The binder covered a methionine-rich surface of the bacterial nucleoid-associated protein G3M56_009960, formed by the target's N-terminal helix, a helix near its C-terminus and the adjoining loops. All structures and effects on binding described here were computed, and none was measured.

Target sequence: MNIAKMMKQAQQMQKQMGEMQEKLAAEQVEASVGGGKVTVTATGGGDVVAIKIDKSVVDPEDTEFLEDLILSGVQAAISKGRERAEGEMKKITGGMGLPGMGF

Starting design: SIVEVFVRLVLQFRRLLTRREVREVDRAIEESRGAREAVERLKAVARKHGGELGGLIIATIAAMIKYVVEEDEELADEILRALRRARRRQ

The two are predicted to dock like this:
């Protein structure tokens, strides 16, 4: 395989990575915790973009409960986003004959 | 140039890694004496993170560099040096 083929394959993968990153940034996932009282929205790119909290779990005398719900929701939303990113990454690695895997 | 294209591609993959994973990848790249050694170090890092997105990404980076090593080891060494320079500018 020569340098011209390497260049073409690398540029093709670069294009696929760009398309994947755009797709993941545009995709949103939601995680709800506390029976739906806290909902966190994240992107496939790992950005947390929204948190919605039901007032029924807001207690000034017990902030630790709310903090735990928010942390759990954020972790779950980010995990869902990473699952989407993993799925897209597998398409890139499995579909175009990655070096060392499909050659 | 093919060096620039490969460096940009590796950096795109690197952006999907956690900060810990980035440090491990950067260490493998910086401490290796050449691209062939870097491939082996990166494969070890990828196995450490097996079953995770980071492991898949790092394995892909290793495979890309290995592909170049097998075709033109001097070019792969140039890519490694360029990665070191690009890493310092993040």
């Amino acid at each position: 395989m020569n340098i011209a083929k390497m260049m073409k394959q690398a540029q093709q993968m670069q294009k696929q990575m760009g398309e994947m990153q755009e797709k993941l940034a545009a995709e949103q996932v939601e995680a709800s915790v506390g029976g739906g009282k806290v909902t966190v929205t994240a992107t496939g790119g790992g950005d947390v973009v929204a948190i919605k909290i039901d007032k029924s779990v807001v207690d000034p005398e017990d902030t630790e409960f709310l903090e735990d719900l928010i942390l759990s929701g954020v972790q779950a939303a980010i995990s869902k986003g990473r699952e989407r990113a993993e799925g897209e990454m597998k398409k890139i690695t499995g579909g175009m004959g990655l070096p060392g895997m499909g050659f | 140039s093919i060096v620039e294209v490969f460096v940009r591609l590796v950096l795109q993959f690197r952006r999907l890694l956690t900060r810990r994973e980035v440090r491990e990848v950067d260490r493998a790249i910086e401490e290796s004496r050449g691209a062939r050694e870097a491939v082996e170090r990166l494969k070890a890092v990828a196995r450490k993170h097996g079953g995770e997105l980071g492991g898949l990404i790092i394995a892909t980076i290793a495979a890309m560099i290995k592909y170049v090593v097998e075709e033109d080891e001097e070019l792969a060494d140039e890519i490694l040096r360029a990665l070191r320079r690009a890493r310092r500018r993040q």

The starting design was a 90-residue minibinder. Its helix 1 lay along the target's N-terminal helix, from I3 to M17, while its helix 4 crossed target R82 to T93 and reached back to target M6 and Q9. Each mutant was made from the working design, the best so far, and compared with it. Mutations always refer to the binder.

## Mutant 1: S1M, L53I, V68D

Together, S1M, L53I and V68D were expected to hurt binding severely. Binder L53 in helix 4 had rested against target R82, A85, E86 and M89, whereas isoleucine, branching closer to the backbone, kept only A85. The new methionine met target M7, and the aspartate put a charge against nonpolar target M6. Either the lost packing or that charge may have been costly, and the starting design was retained.

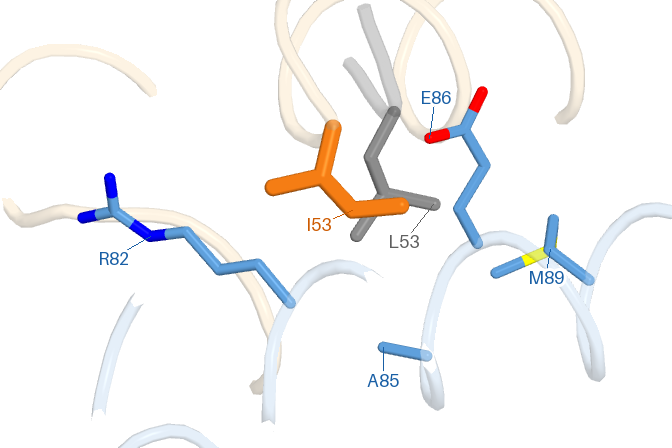
L53I beside target R82, A85, E86 and M89, with the old side chain gray, the new one orange and target residues blue. Each close-up shows one of several predicted models, with close polar atoms joined by dashes; only those that persist from model to model count as bonds in the text.

## Mutant 2: F13N, E21S

The mutant carrying F13N and E21S was expected to be a weaker binder and was dropped. In helix 1, binder F13 had bridged the target's helices through M13, M17 and M89. The small, polar asparagine met target Q14 instead, and the pose shifted, suggesting that the ring had been an anchor. E21S removed a marginal contact with target R82.

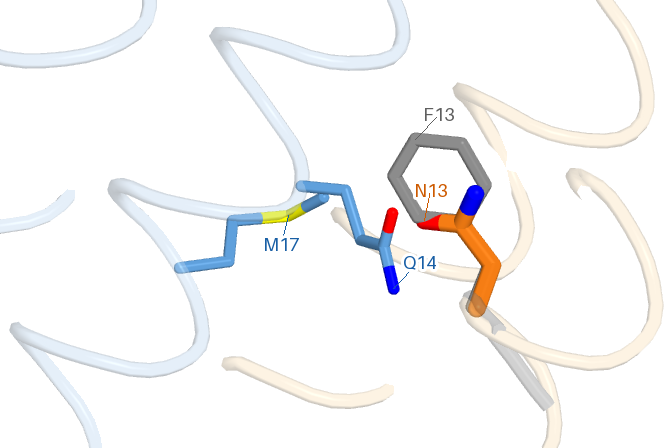
F13N with target Q14 and M17, the old binder superimposed on the new pose.

## Mutant 3: T60V, Y67K, V68I

T60V, Y67K and V68I, all in helix 4, were expected to leave binding about the same. Valine at 60 kept target T93 but lost M89. Lysine at 67 kept target M6 but gave up the tyrosine's contact with P99 and hydrogen bond to Q9, while isoleucine at 68 only grazed the target. New packing of binder E71 and L75 against target I3 may have compensated. The working design did not change.

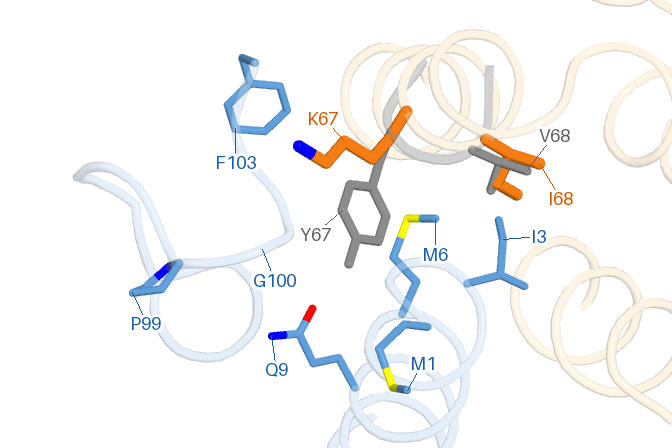
Y67K and V68I near target I3, M6, Q9 and P99.

## Mutant 4: R8K, L53R

With R8K and L53R, the design was expected to be a far weaker binder and was discarded. No reliable pose emerged, so the new contacts could not be read. Binder R8 had only brushed target Q14, making L53R the likelier cause: it put a long, charged side chain where leucine had fitted between target R82 and M89.

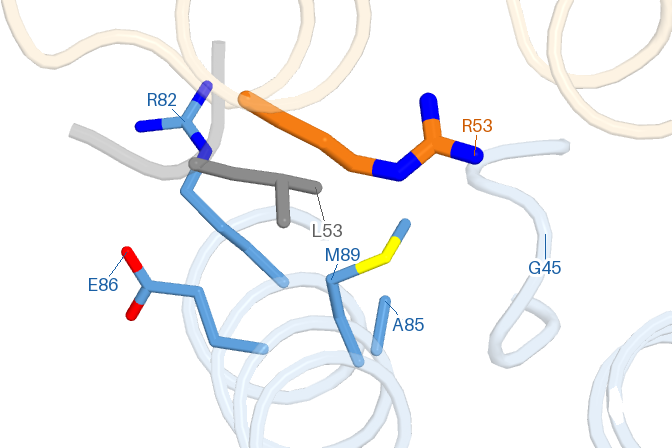
L53R with target R82, A85, E86 and M89.

## Mutant 5: L9F, L56W, M64Y

Combining L9F, L56W and M64Y was expected to hurt, and none was kept. Tryptophan at 56 added target T93 to M89 and K90, and tyrosine at 64 reached target M6, A10 and L98. The pose shifted, however, and position 9 exchanged target M13 and Q14 for M7. The combined bulk may have displaced helix 1, though no individual ring could be blamed.

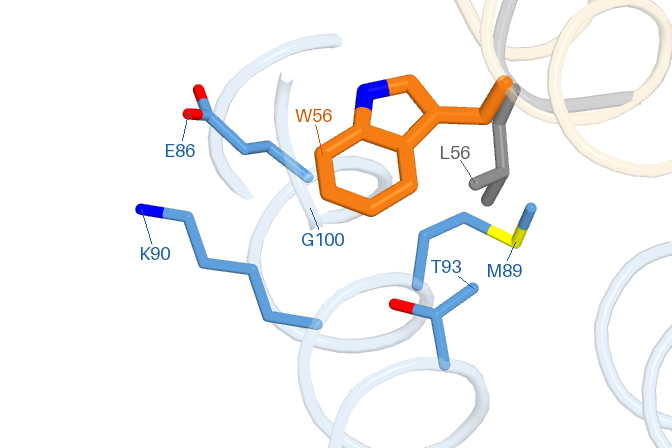
L56W with target M89, K90 and T93, the old binder superimposed on the new pose.

## Mutant 6: T18D, M64F, E71R

The T18D, M64F and E71R mutant was expected to be a weaker binder and was set aside. Phenylalanine at 64 gained packing with target M13 and L98, but arginine at 71 lost the glutamate's contact with target M6. T18D removed a faint loop contact with target R82, and binder F6 left target A10. These losses may have outweighed the ring's gain.

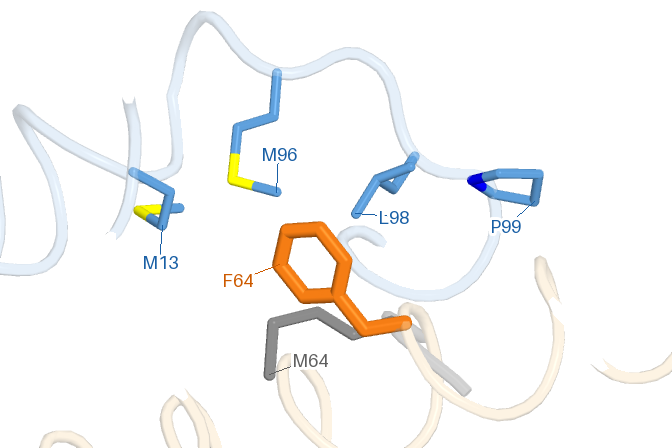
M64F among target M13, M96, L98 and P99.

## Mutant 7: L16F, K43R

L16F and K43R were expected to help, and this mutant became the working design. Binder L16 in helix 1 had only skimmed target M17, M20 and Q21. Phenylalanine settled against them and extended to target L24 and M89, a broad ring being well suited to flexible methionine side chains. Neither residue at 43 made a lasting target contact here, so L16F was the probable, though unisolated, source of the gain.

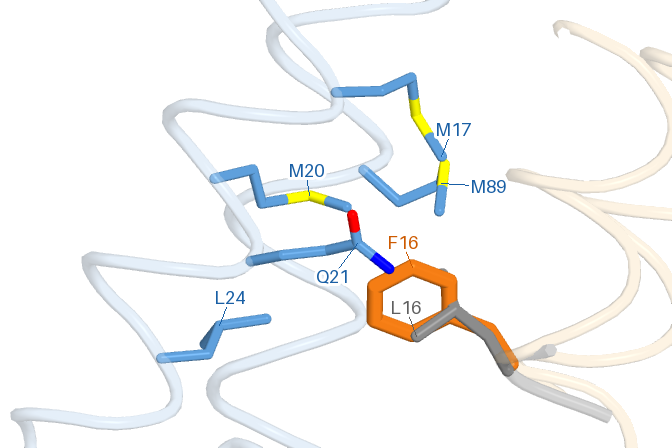
L16F among target M17, M20, Q21, L24 and M89.

## Mutant 8: I57A

I57A alone was expected to give a stronger binder and was carried forward. Despite its smaller size, alanine in helix 4 still touched target M89, and binder F13 gained target T93. Trimming the branched side chain may have let the neighboring ring seat more closely against the target.

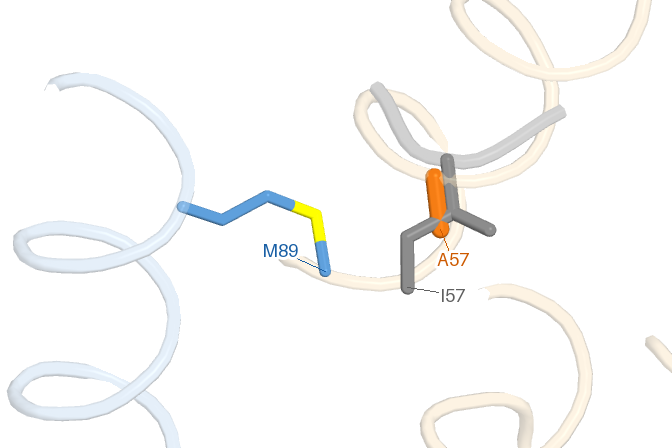
I57A beside target M89.

## Mutant 9: A59M, M64R

Introducing A59M and M64R into helix 4 was expected to hurt, so the working design stood. Methionine at 59 reached only target F103, as alanine had, while arginine at 64 pressed a charged side chain against nonpolar target M13. Binder F13 lost target T93, A57 lost target M89 and A63 lost target M101, suggesting that the longer side chains disturbed nearby packing.

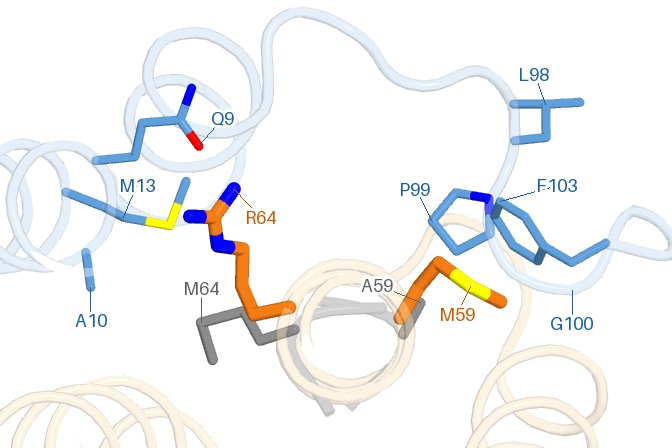
A59M and M64R near target M13, L98 and F103.

## Mutant 10: A57I, A63S

A57I with A63S was expected to yield a weaker binder and was not adopted. Isoleucine at 57 still met target M89, but binder F13 lost target T93, reversing the gain seen with I57A. Binder A63 had nestled against L98, G100 and M101 in the target's tail, and the more polar serine kept only M101. Both mutations plausibly contributed.

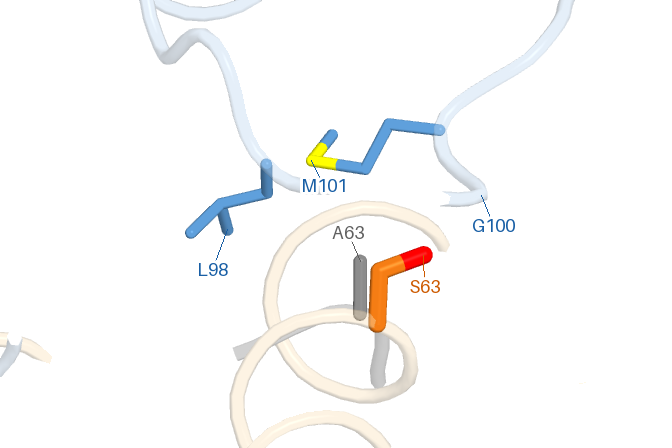
A63S beside target L98, G100 and M101.

## Mutant 11: F13Y, E71D

The conservative pair F13Y and E71D was expected to hurt and was left behind. Tyrosine at 13 kept target M13, M17 and M89 but lost T93, perhaps because its hydroxyl fitted poorly among nonpolar side chains. The shorter aspartate at 71 preserved a hydrogen bond to the backbone of target M1 but no longer reached target M6.

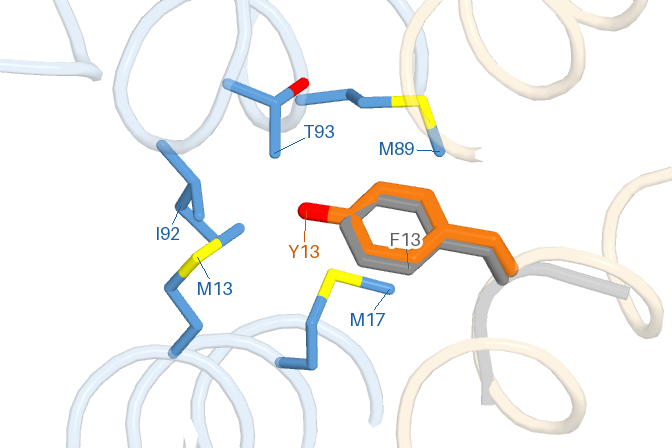
F13Y among target M13, M17, M89, I92 and T93.

## Mutant 12: L9G, F13L, R43Q

A much weaker binder was expected from L9G, F13L and R43Q, which were all discarded. Glycine at 9 gave up packing with target A10 and M13 and scarcely reached Q14; it also tends to destabilize helices. Leucine at 13 lost target M13 and T93. Glutamine at 43 lost target F103, which the arginine touched in the working design. Thinning the nonpolar face of helix 1 probably accounted for much of the decline.

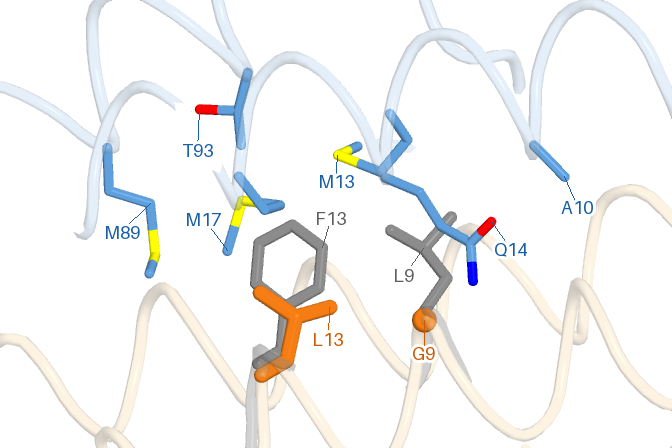
L9G and F13L with target A10, M13, Q14, M17, M89 and T93.

## Mutant 13: Q12S, A63Y

Q12S and A63Y were expected to hurt and were not retained. In the working design, binder Q12 hydrogen-bonded to the backbone of target Q14 and lay against target M17; the short serine lost that bond and only grazed M17. Tyrosine at 63 kept target L98 but lost G100 and M101, suggesting that the tail fitted better around alanine.

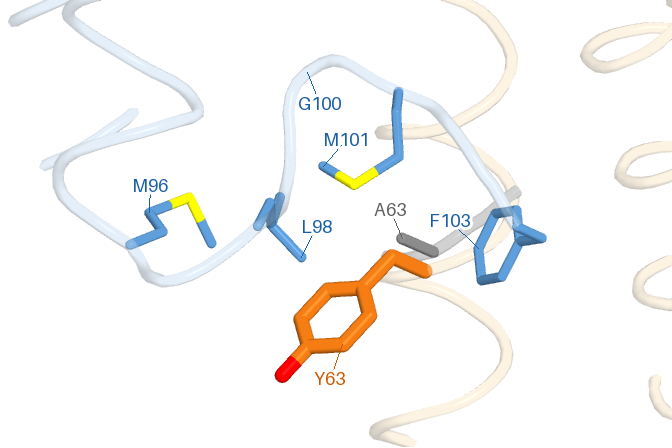
A63Y near target M96, L98, G100, M101 and F103.

## Mutant 14: Q12F, R43D

The Q12F and R43D mutant was expected to be a far weaker binder and was dropped. Phenylalanine at 12 met target M17 and Q21 but could not form the glutamine's hydrogen bond. Binder F13 lost target M13 and binder F16 lost target M17, so the added ring may have crowded its neighbors. R43D reversed a charge in helix 3 and lost target F103.

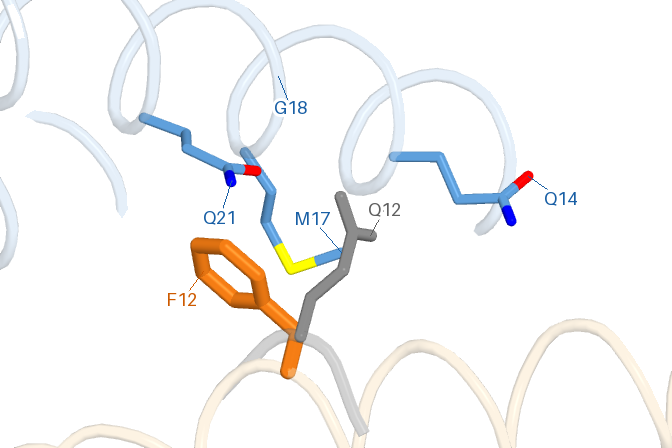
Q12F with target Q14, M17, G18 and Q21.

## Mutant 15: L53P, T60V, Y67K

L53P, T60V and Y67K were expected to hurt greatly, leaving the working design in place. Proline at 53 lost target A85 and M89 and may have distorted helix 4. Valine at 60 added target M101, while lysine at 67 lost the hydrogen bond to target Q9 and most of the tyrosine's packing. T60V and Y67K had been tolerated in mutant 3, albeit in another background, which pointed toward the proline.

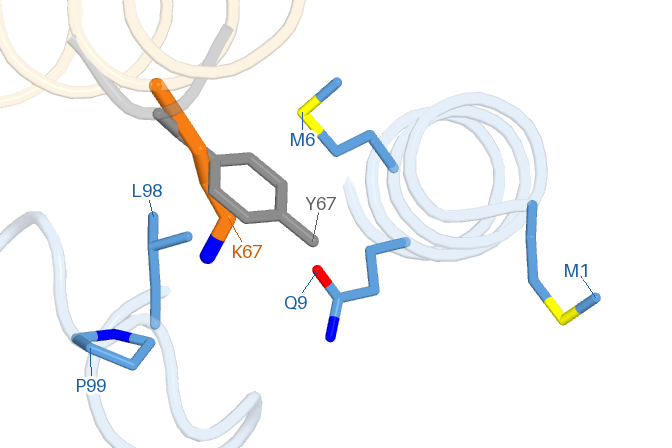
Y67K near target M1, M6, Q9, L98 and P99.

## Mutant 16: I2E, L9F, Y67R

With I2E, L9F and Y67R, the design was expected to be a stronger binder, and all were kept. Arginine at 67 retained target M6 and the hydrogen bond to target Q9. It gave up target M1 and P99 but lay against target M96 and hydrogen-bonded to its backbone, which its branched polar tip may allow more readily than lysine's. Phenylalanine at 9 kept target A10, M13 and Q14, unlike in mutant 5. Glutamate at 2 lost target M6, while binder F6 gained target I3 and M7. The individual contributions were not separated.

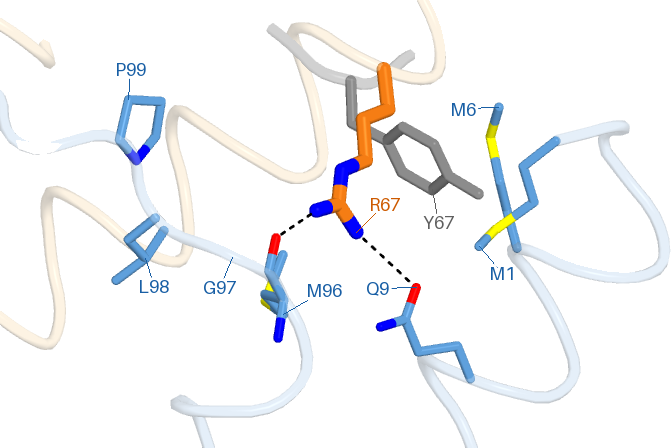
Y67R near target M6, Q9, M96, L98 and P99.

## The final design

Mutant 16 was the best design overall, carrying I2E, L9F, L16F, K43R, I57A and Y67R. Its interface was predicted with confidence, and it was expected to be a far stronger binder than the starting design.

Final design: SEVEVFVRFVLQFRRFLTRREVREVDRAIEESRGAREAVERLRAVARKHGGELGGLAIATIAAMIKRVVEEDEELADEILRALRRARRRQ

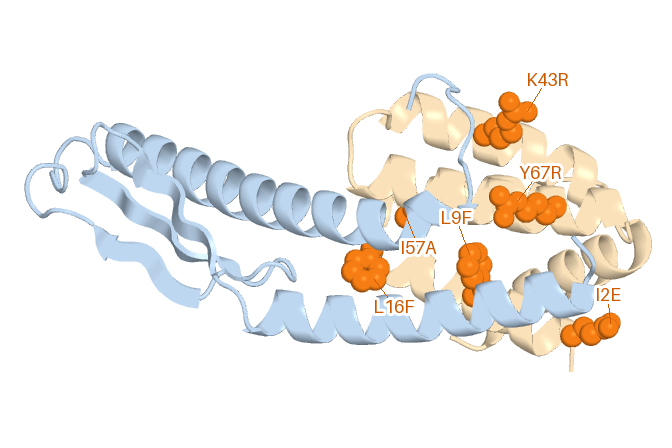
The whole final complex, with the target pale blue, the binder pale orange and side chains that differ from the start shown as orange spheres.

The predictions favored a large, nonpolar face on binder helix 1: phenylalanine at 6, 13 and 16 and leucine or phenylalanine at 9, covering target methionines from M6 to M20 and reaching M89. On helix 4 they favored leucine at 53 against target R82 to M89, a small alanine at 57 beside target M89, and alanine at 63 near the tail. Around this core, they favored long polar side chains, with glutamine at 12, glutamate at 71 near the target's N-terminus, and arginine at 67 bonding to target Q9 and the M96 backbone.

The predictions argued against replacing binder L53, putting smaller or more polar residues at 13, glycine at 9, or aromatic or charged residues at 64, and against giving up Q12 or the positive charge at 43. These cautions came from combined mutations and remained inferences. Overall, added bulk appeared useful where it filled loose packing, as at 16, and unfavorable where it crowded established contacts.